A binder for this site on a bacterial DUF507 domain-containing protein faces a mixed chemical problem: a largely helical surface where methionines, leucines and isoleucines lie among charged side chains of both signs. The binder here is a nanobody, numbered sequentially along its chain. All structures and binding outcomes are predictions, with no experimental measurements behind them.

Target sequence: MRLKDEQIARLAERLLEGLTAAGLITLKAERGKILDGIRRAVATDIKGEEELEKEAERLLEQTLRSMGSGAGIDRHRMLKMIKDKLAKDRGVVL

Starting nanobody: QVQLQESGGGLVQPGGSLRLSCAASGFTLDLIFESWVRQAPGEGREWVSDIDGDKGSPYYADSVKGRFTIARDNVKNTLYLLMDSLKSDDTAVYYCARLDYDSGRRRLIAYWGQGTQVTVSS

## Mutant 1: R106I

Arg106, in the binder's CDR3, lies near another positive charge, target Arg90. For binding to the target, R106I is predicted to be neutral. Isoleucine only grazes target Glu55, Arg58 and Leu59, and removing the charge brings no evident benefit.

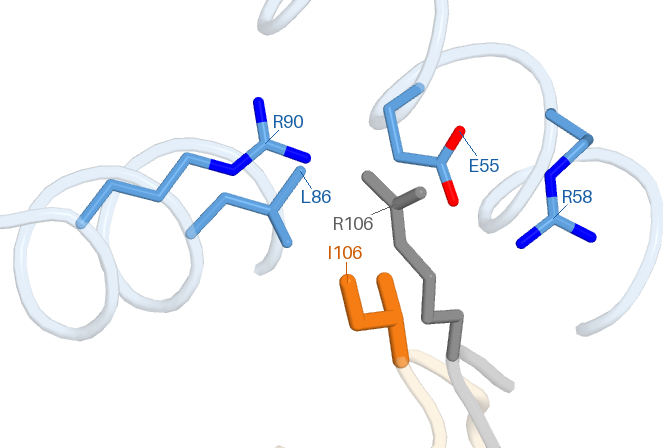
R106I near target Glu55, Arg58 and Arg90, with the old side chain gray, the new one orange and target residues blue. Dashes in these pictures mark polar contacts in a single prediction; a bond that most other predictions lack is treated as absent in the text.

## Mutant 2: R106E

R106E reverses the same charge near target Arg90. With this mutation, the binder is expected to bind equally well. Glutamate makes a backbone hydrogen bond to target Arg58 but approaches Glu55, perhaps trading one repulsion for another.

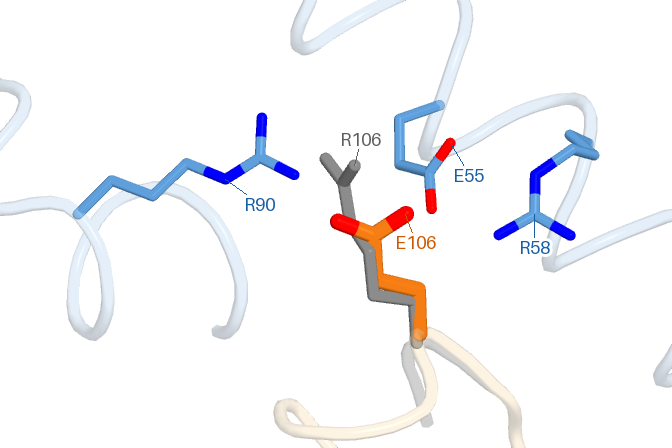
R106E with target Glu55, Arg58 and Arg90.

## Mutant 3: D54T

Asp54 in CDR2 forms salt bridges with target Lys85 and Lys88. The D54T variant is a stronger predicted binder than the start and becomes the best design so far. Threonine packs against Lys88, while both bridges go, as does one from binder Asp30 to Lys85. A small, uncharged residue may suit a spot that is also near target Asp84.

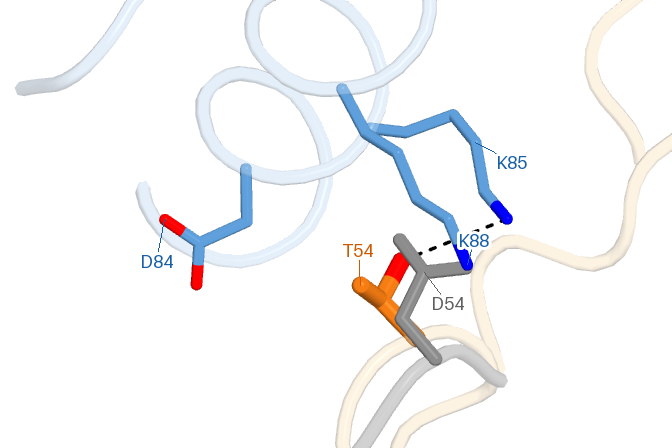
D54T with target Asp84, Lys85 and Lys88.

## Mutant 4: K55E

Lys55 in CDR2 pairs with target Asp84 but sits near Lys80. In the model, the K55E variant engages the target as strongly as the best design so far. Glutamate finds no lasting contact, so lost attraction and relieved repulsion may cancel.

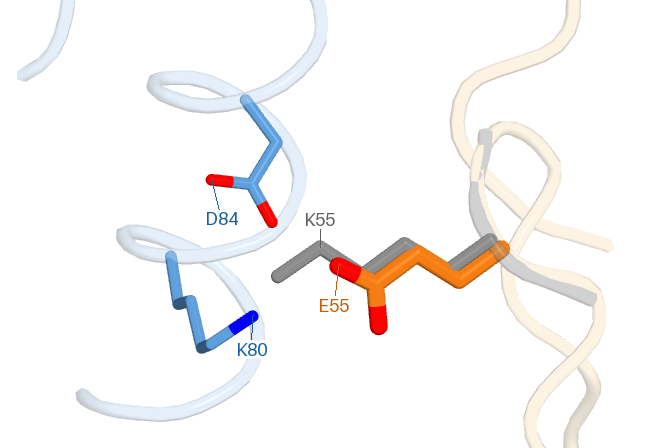
K55E with target Lys80 and Asp84.

## Mutant 5: D30G and Y59R

Asp30 in CDR1 rests on target Lys85 near Asp89, and Tyr59 in CDR2 on target Arg77. The computed verdict on D30G with Y59R is unchanged binding. Glycine hardly reaches Lys85. Arginine bridges to target Asp74 but lies against the like-charged Arg77, which may offset the gain.

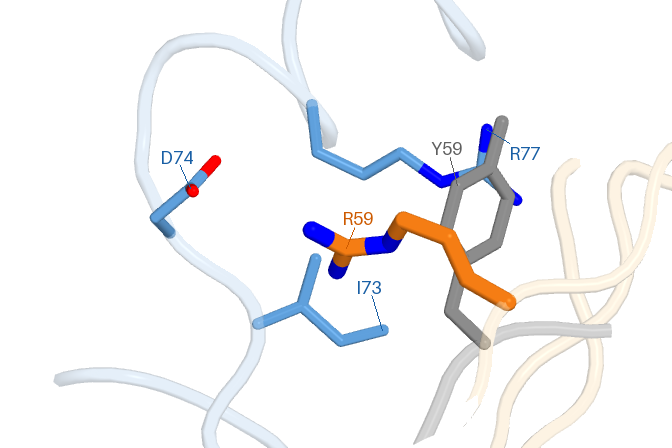
Y59R with target Ile73, Asp74 and Arg77.

## Mutant 6: F33N and G53Q

Phe33 in CDR1 covers target Ile73, Met78 and Met81, while Gly53 in CDR2 brushes Lys85. Together, F33N and G53Q are predicted to be detrimental to binding. Asparagine keeps the methionines but loses Ile73, glutamine has no stable partner, and binder Ile32 leaves target Ile82. Poorer hydrophobic packing is a likely cause, though neither mutation is tested alone.

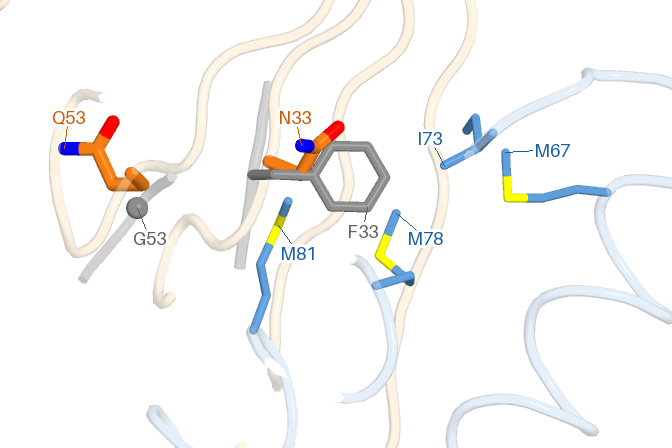
F33N and G53Q with target Ile73, Met78 and Met81.

## Mutant 7: T54A and Y101D

Binder Thr54 touches target Lys88, and Tyr101 in CDR3 lies against Leu59, Lys85 and Leu86. If T54A and Y101D are made, the binder is expected to bind equally well. Alanine meets target Asp84 and makes a backbone hydrogen bond to Lys88. Aspartate bridges to Lys85, possibly compensating for the lost ring despite nearby target Asp89.

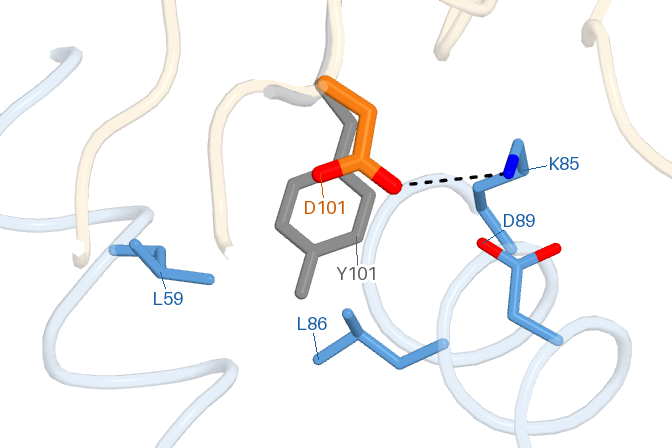
Y101D with target Leu59, Lys85, Leu86 and Asp89.

## Mutant 8: L31F and L108F

Leu31 in CDR1 makes a backbone hydrogen bond to target Lys85, and Leu108 in CDR3 nestles against Leu59 and Ile82. The variant with L31F and L108F is a far weaker predicted binder than the best design so far. It cannot be placed reliably on the target. One or both rings may be too bulky, but no contacts are available to confirm this.

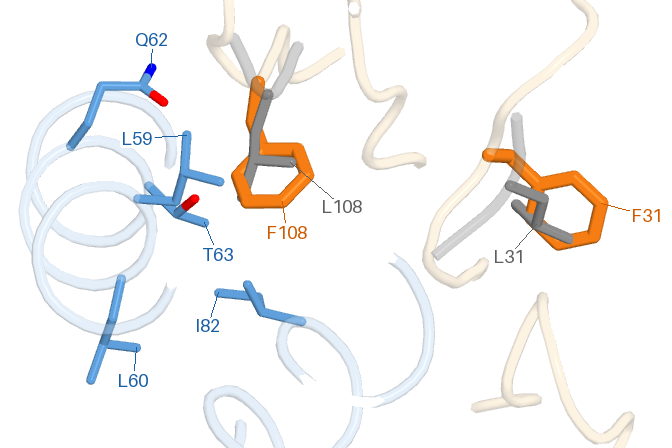
L108F and L31F with target Leu59, Gln62, Thr63 and Ile82.

## Mutant 9: T54W

Binder Thr54 sits against target Lys88. The modelled T54W variant engages the target less strongly than the best design so far. Tryptophan touches target Asp84 and Lys88, but binder Leu31 loses its bond to Lys85 and binder Ile32 its contact with Ile82. The large ring probably disturbs the seating of CDR1.

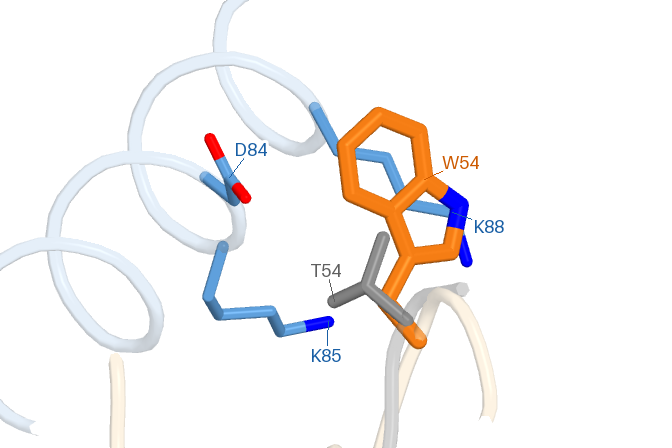
T54W with target Asp84, Lys85 and Lys88.

## Mutant 10: I32R

Ile32 in CDR1 fits against target Met81, Ile82 and Lys85. The computed verdict on I32R is greatly reduced binding. No dependable bound arrangement emerges, plausibly because a long, positive side chain cannot settle on a nonpolar patch beside a lysine.

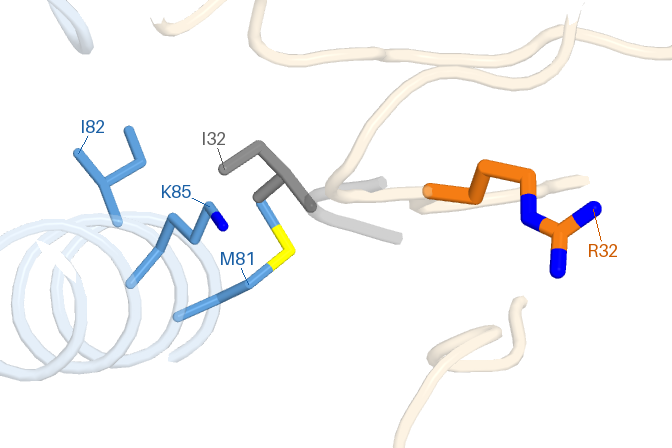
I32R with target Met81, Ile82 and Lys85.

## Mutant 11: K55N

Binder Lys55 bridges to target Asp84 near Lys80. For predicted binding, K55N is neutral. Asparagine only skims both residues, apparently giving up about as much attraction as repulsion.

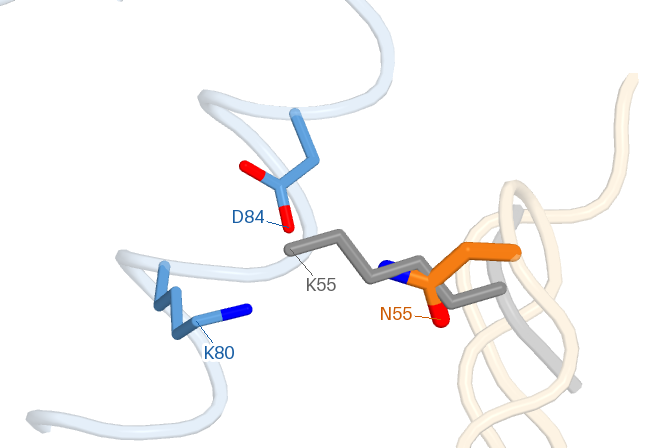
K55N with target Lys80 and Asp84.

## Mutant 12: S103N

Ser103 in CDR3 has glancing contact with target Asp89. If S103N is made, the binder is expected to bind just as well. Asparagine holds no consistent contact, suggesting a peripheral position.

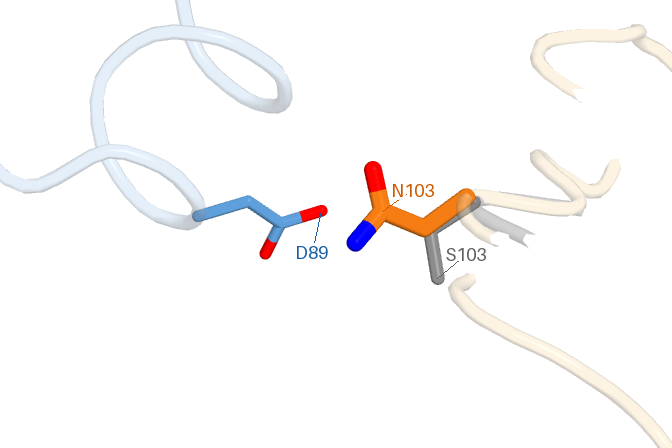
S103N with target Asp89.

## Mutant 13: D50Y and Y59Q

In CDR2, Asp50 forms a salt bridge with target Arg77, and Tyr59 leans on the same arginine. The variant with D50Y and Y59Q is a weaker predicted binder than the best design so far. Both new residues touch Arg77, and the tyrosine reaches target Met78 and Met81, but the binder shifts and its Ile32 leaves target Ile82. The lost bridge or the relocated bulk could be responsible.

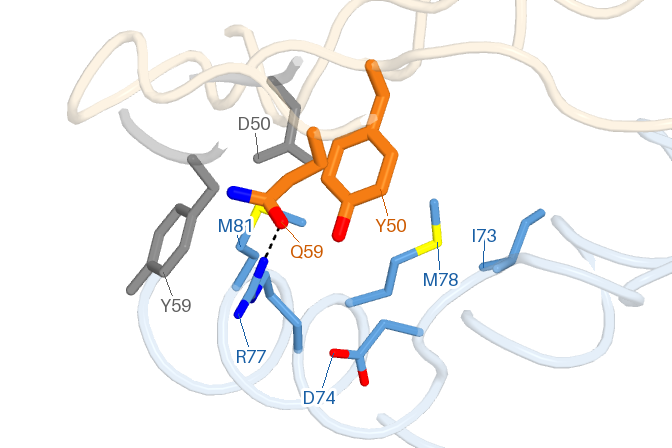
D50Y and Y59Q with target Arg77, Met78 and Met81.

## Mutant 14: S35R

Ser35 in CDR1 just reaches target Ile73. The modelled S35R variant engages the target as strongly as the best design so far. Arginine approaches target Arg77, and binder Phe33 loses Ile73. New packing of binder Trp47 on Arg77 and binder Leu99 on target Met67 may compensate.

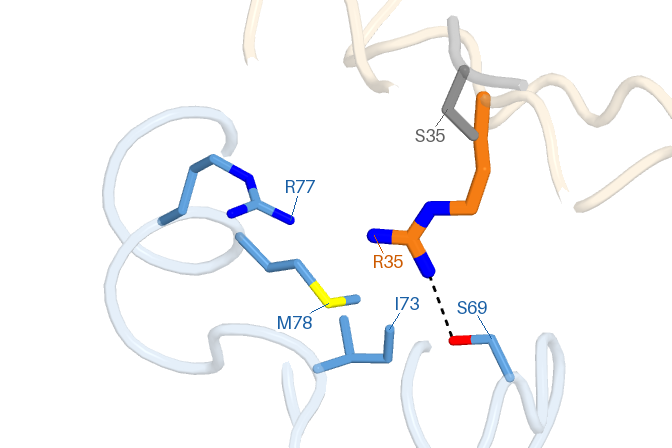
S35R with target Ile73, Arg77 and Met78.

## Mutant 15: R107K

Arg107 in CDR3 lightly touches target Leu59 and Gln62. The computed verdict on R107K is unchanged binding. Lysine keeps the charge and a faint contact with Leu59, so little seems to be at stake.

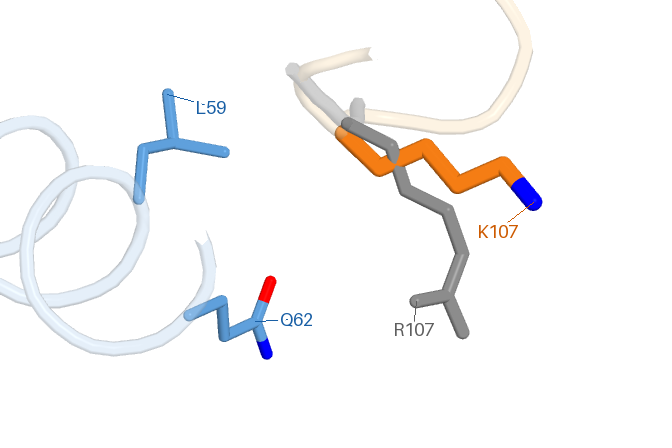
R107K with target Leu59 and Gln62.

## Mutant 16: D30Y

Binder Asp30 lies against target Lys85, close to Asp89. D30Y is predicted to be detrimental to binding. Tyrosine still contacts Lys85, but binder Tyr101 no longer does. Since glycine is tolerated here alongside Y59R, added bulk seems a likelier cause than lost charge.

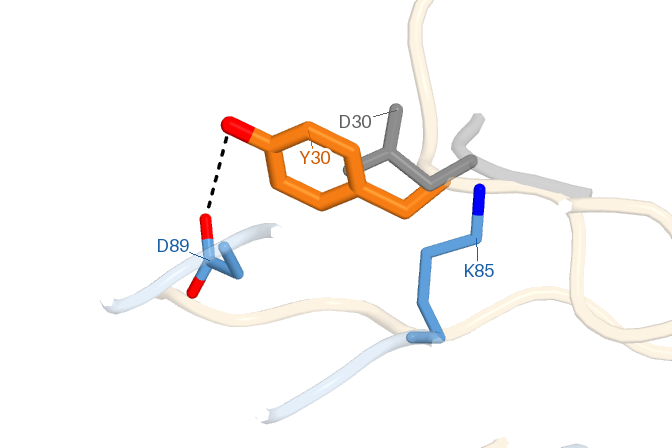
D30Y with target Lys85 and Asp89.

## Mutant 17: K55T

Binder Lys55 has target Asp84 as a partner and Lys80 as a like-charged neighbor. If K55T is made, the binder is expected to bind better, and the mutation joins D54T in the best design so far. Threonine packs against Asp84, while binder Asp52 and Asp30 gain salt bridges to target Lys80 and Lys85, respectively. Glutamate and asparagine also remove the positive charge, without benefit, so threonine's compact, branched shape probably matters.

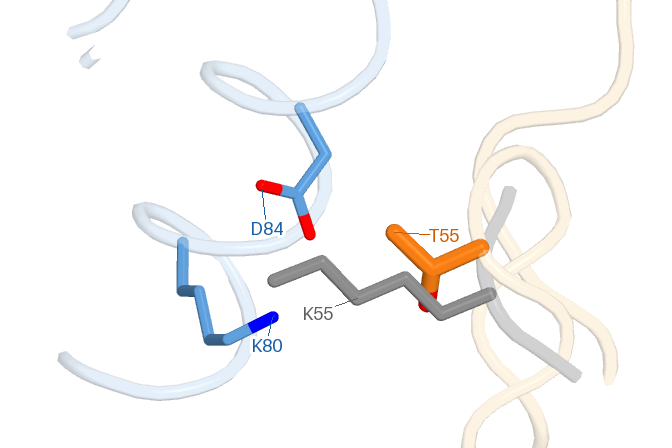
K55T with target Lys80 and Asp84.

## Mutant 18: D52N and L108T

Asp52 in CDR2 bridges to target Lys80 and touches Met81 and the like-charged Asp84. Binder Leu108 contacts target Leu59 and Ile82, with a backbone hydrogen bond to Gln62. The variant with D52N and L108T is a stronger predicted binder than the best design so far, and both mutations are kept.

Asparagine gives up the bridge, retains Met81 and hydrogen-bonds to Asp84. Threonine loses Ile82 but keeps the other contacts and adds hydrogen bonds to target Gln62 and Thr63. Better polar pairing may explain the gain, though the two contributions cannot be separated.

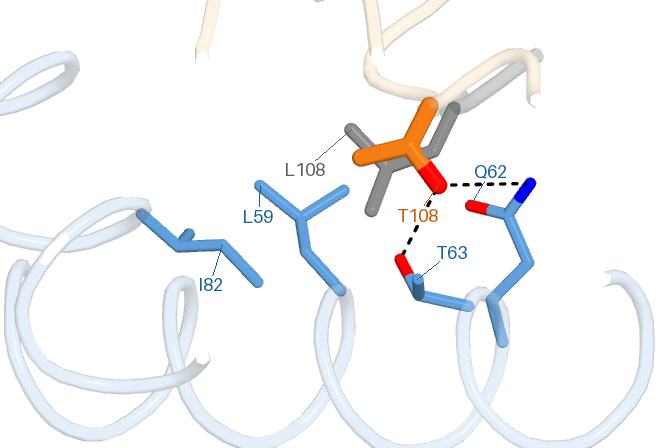
L108T with target Leu59, Gln62, Thr63 and Ile82.

## Mutant 19: R106Y

Binder Arg106 now bridges to target Glu55 and makes a backbone hydrogen bond to the like-charged Arg58. The modelled R106Y variant engages the target as strongly as the best design so far and is not kept. Tyrosine retains the backbone bond, again suggesting that this side chain matters little.

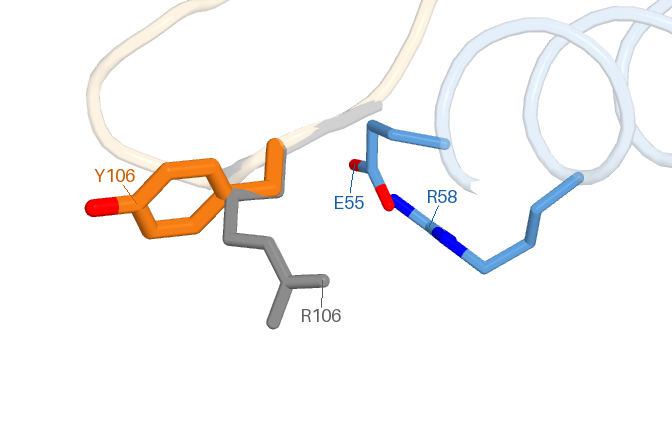
R106Y with target Glu55 and Arg58.

## What this target wants

The best design overall carries D52N, D54T, K55T and L108T, and is predicted to bind far better than the start.

Final nanobody: QVQLQESGGGLVQPGGSLRLSCAASGFTLDLIFESWVRQAPGEGREWVSDINGTTGSPYYADSVKGRFTIARDNVKNTLYLLMDSLKSDDTAVYYCARLDYDSGRRRTIAYWGQGTQVTVSS

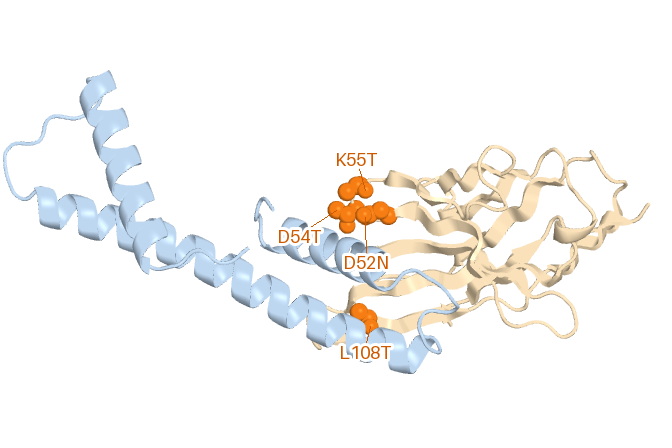
The final complex, with the target pale blue, the binder pale orange and side chains that differ from the start as orange spheres.

The predictions favor a hydrophobic center, with binder Ile32 and Phe33 covering target Ile73, Met78, Met81 and Ile82. The evidence is most direct for Ile32. Binder Trp47, Tyr101 and Trp112 extend the packing, and binder Asp50 pairs with target Arg77.

Around that center, the predictions favor compact, uncharged polar side chains on the binder. These are threonine at 54 and 55, near target Asp84 and Lys88, and the combination of Asn52 and Thr108, which supplies hydrogen bonds to target Asp84, Gln62 and Thr63. A salt bridge is not automatically worth keeping where a like charge sits close by.

Binder positions 103, 106 and 107 tolerate the substitutions tried but yield no gain. The predictions argue against arginine at 32 and large aromatics at 30 or 54. They also disfavor three pairs: phenylalanines at 31 and 108, F33N with G53Q, and D50Y with Y59Q.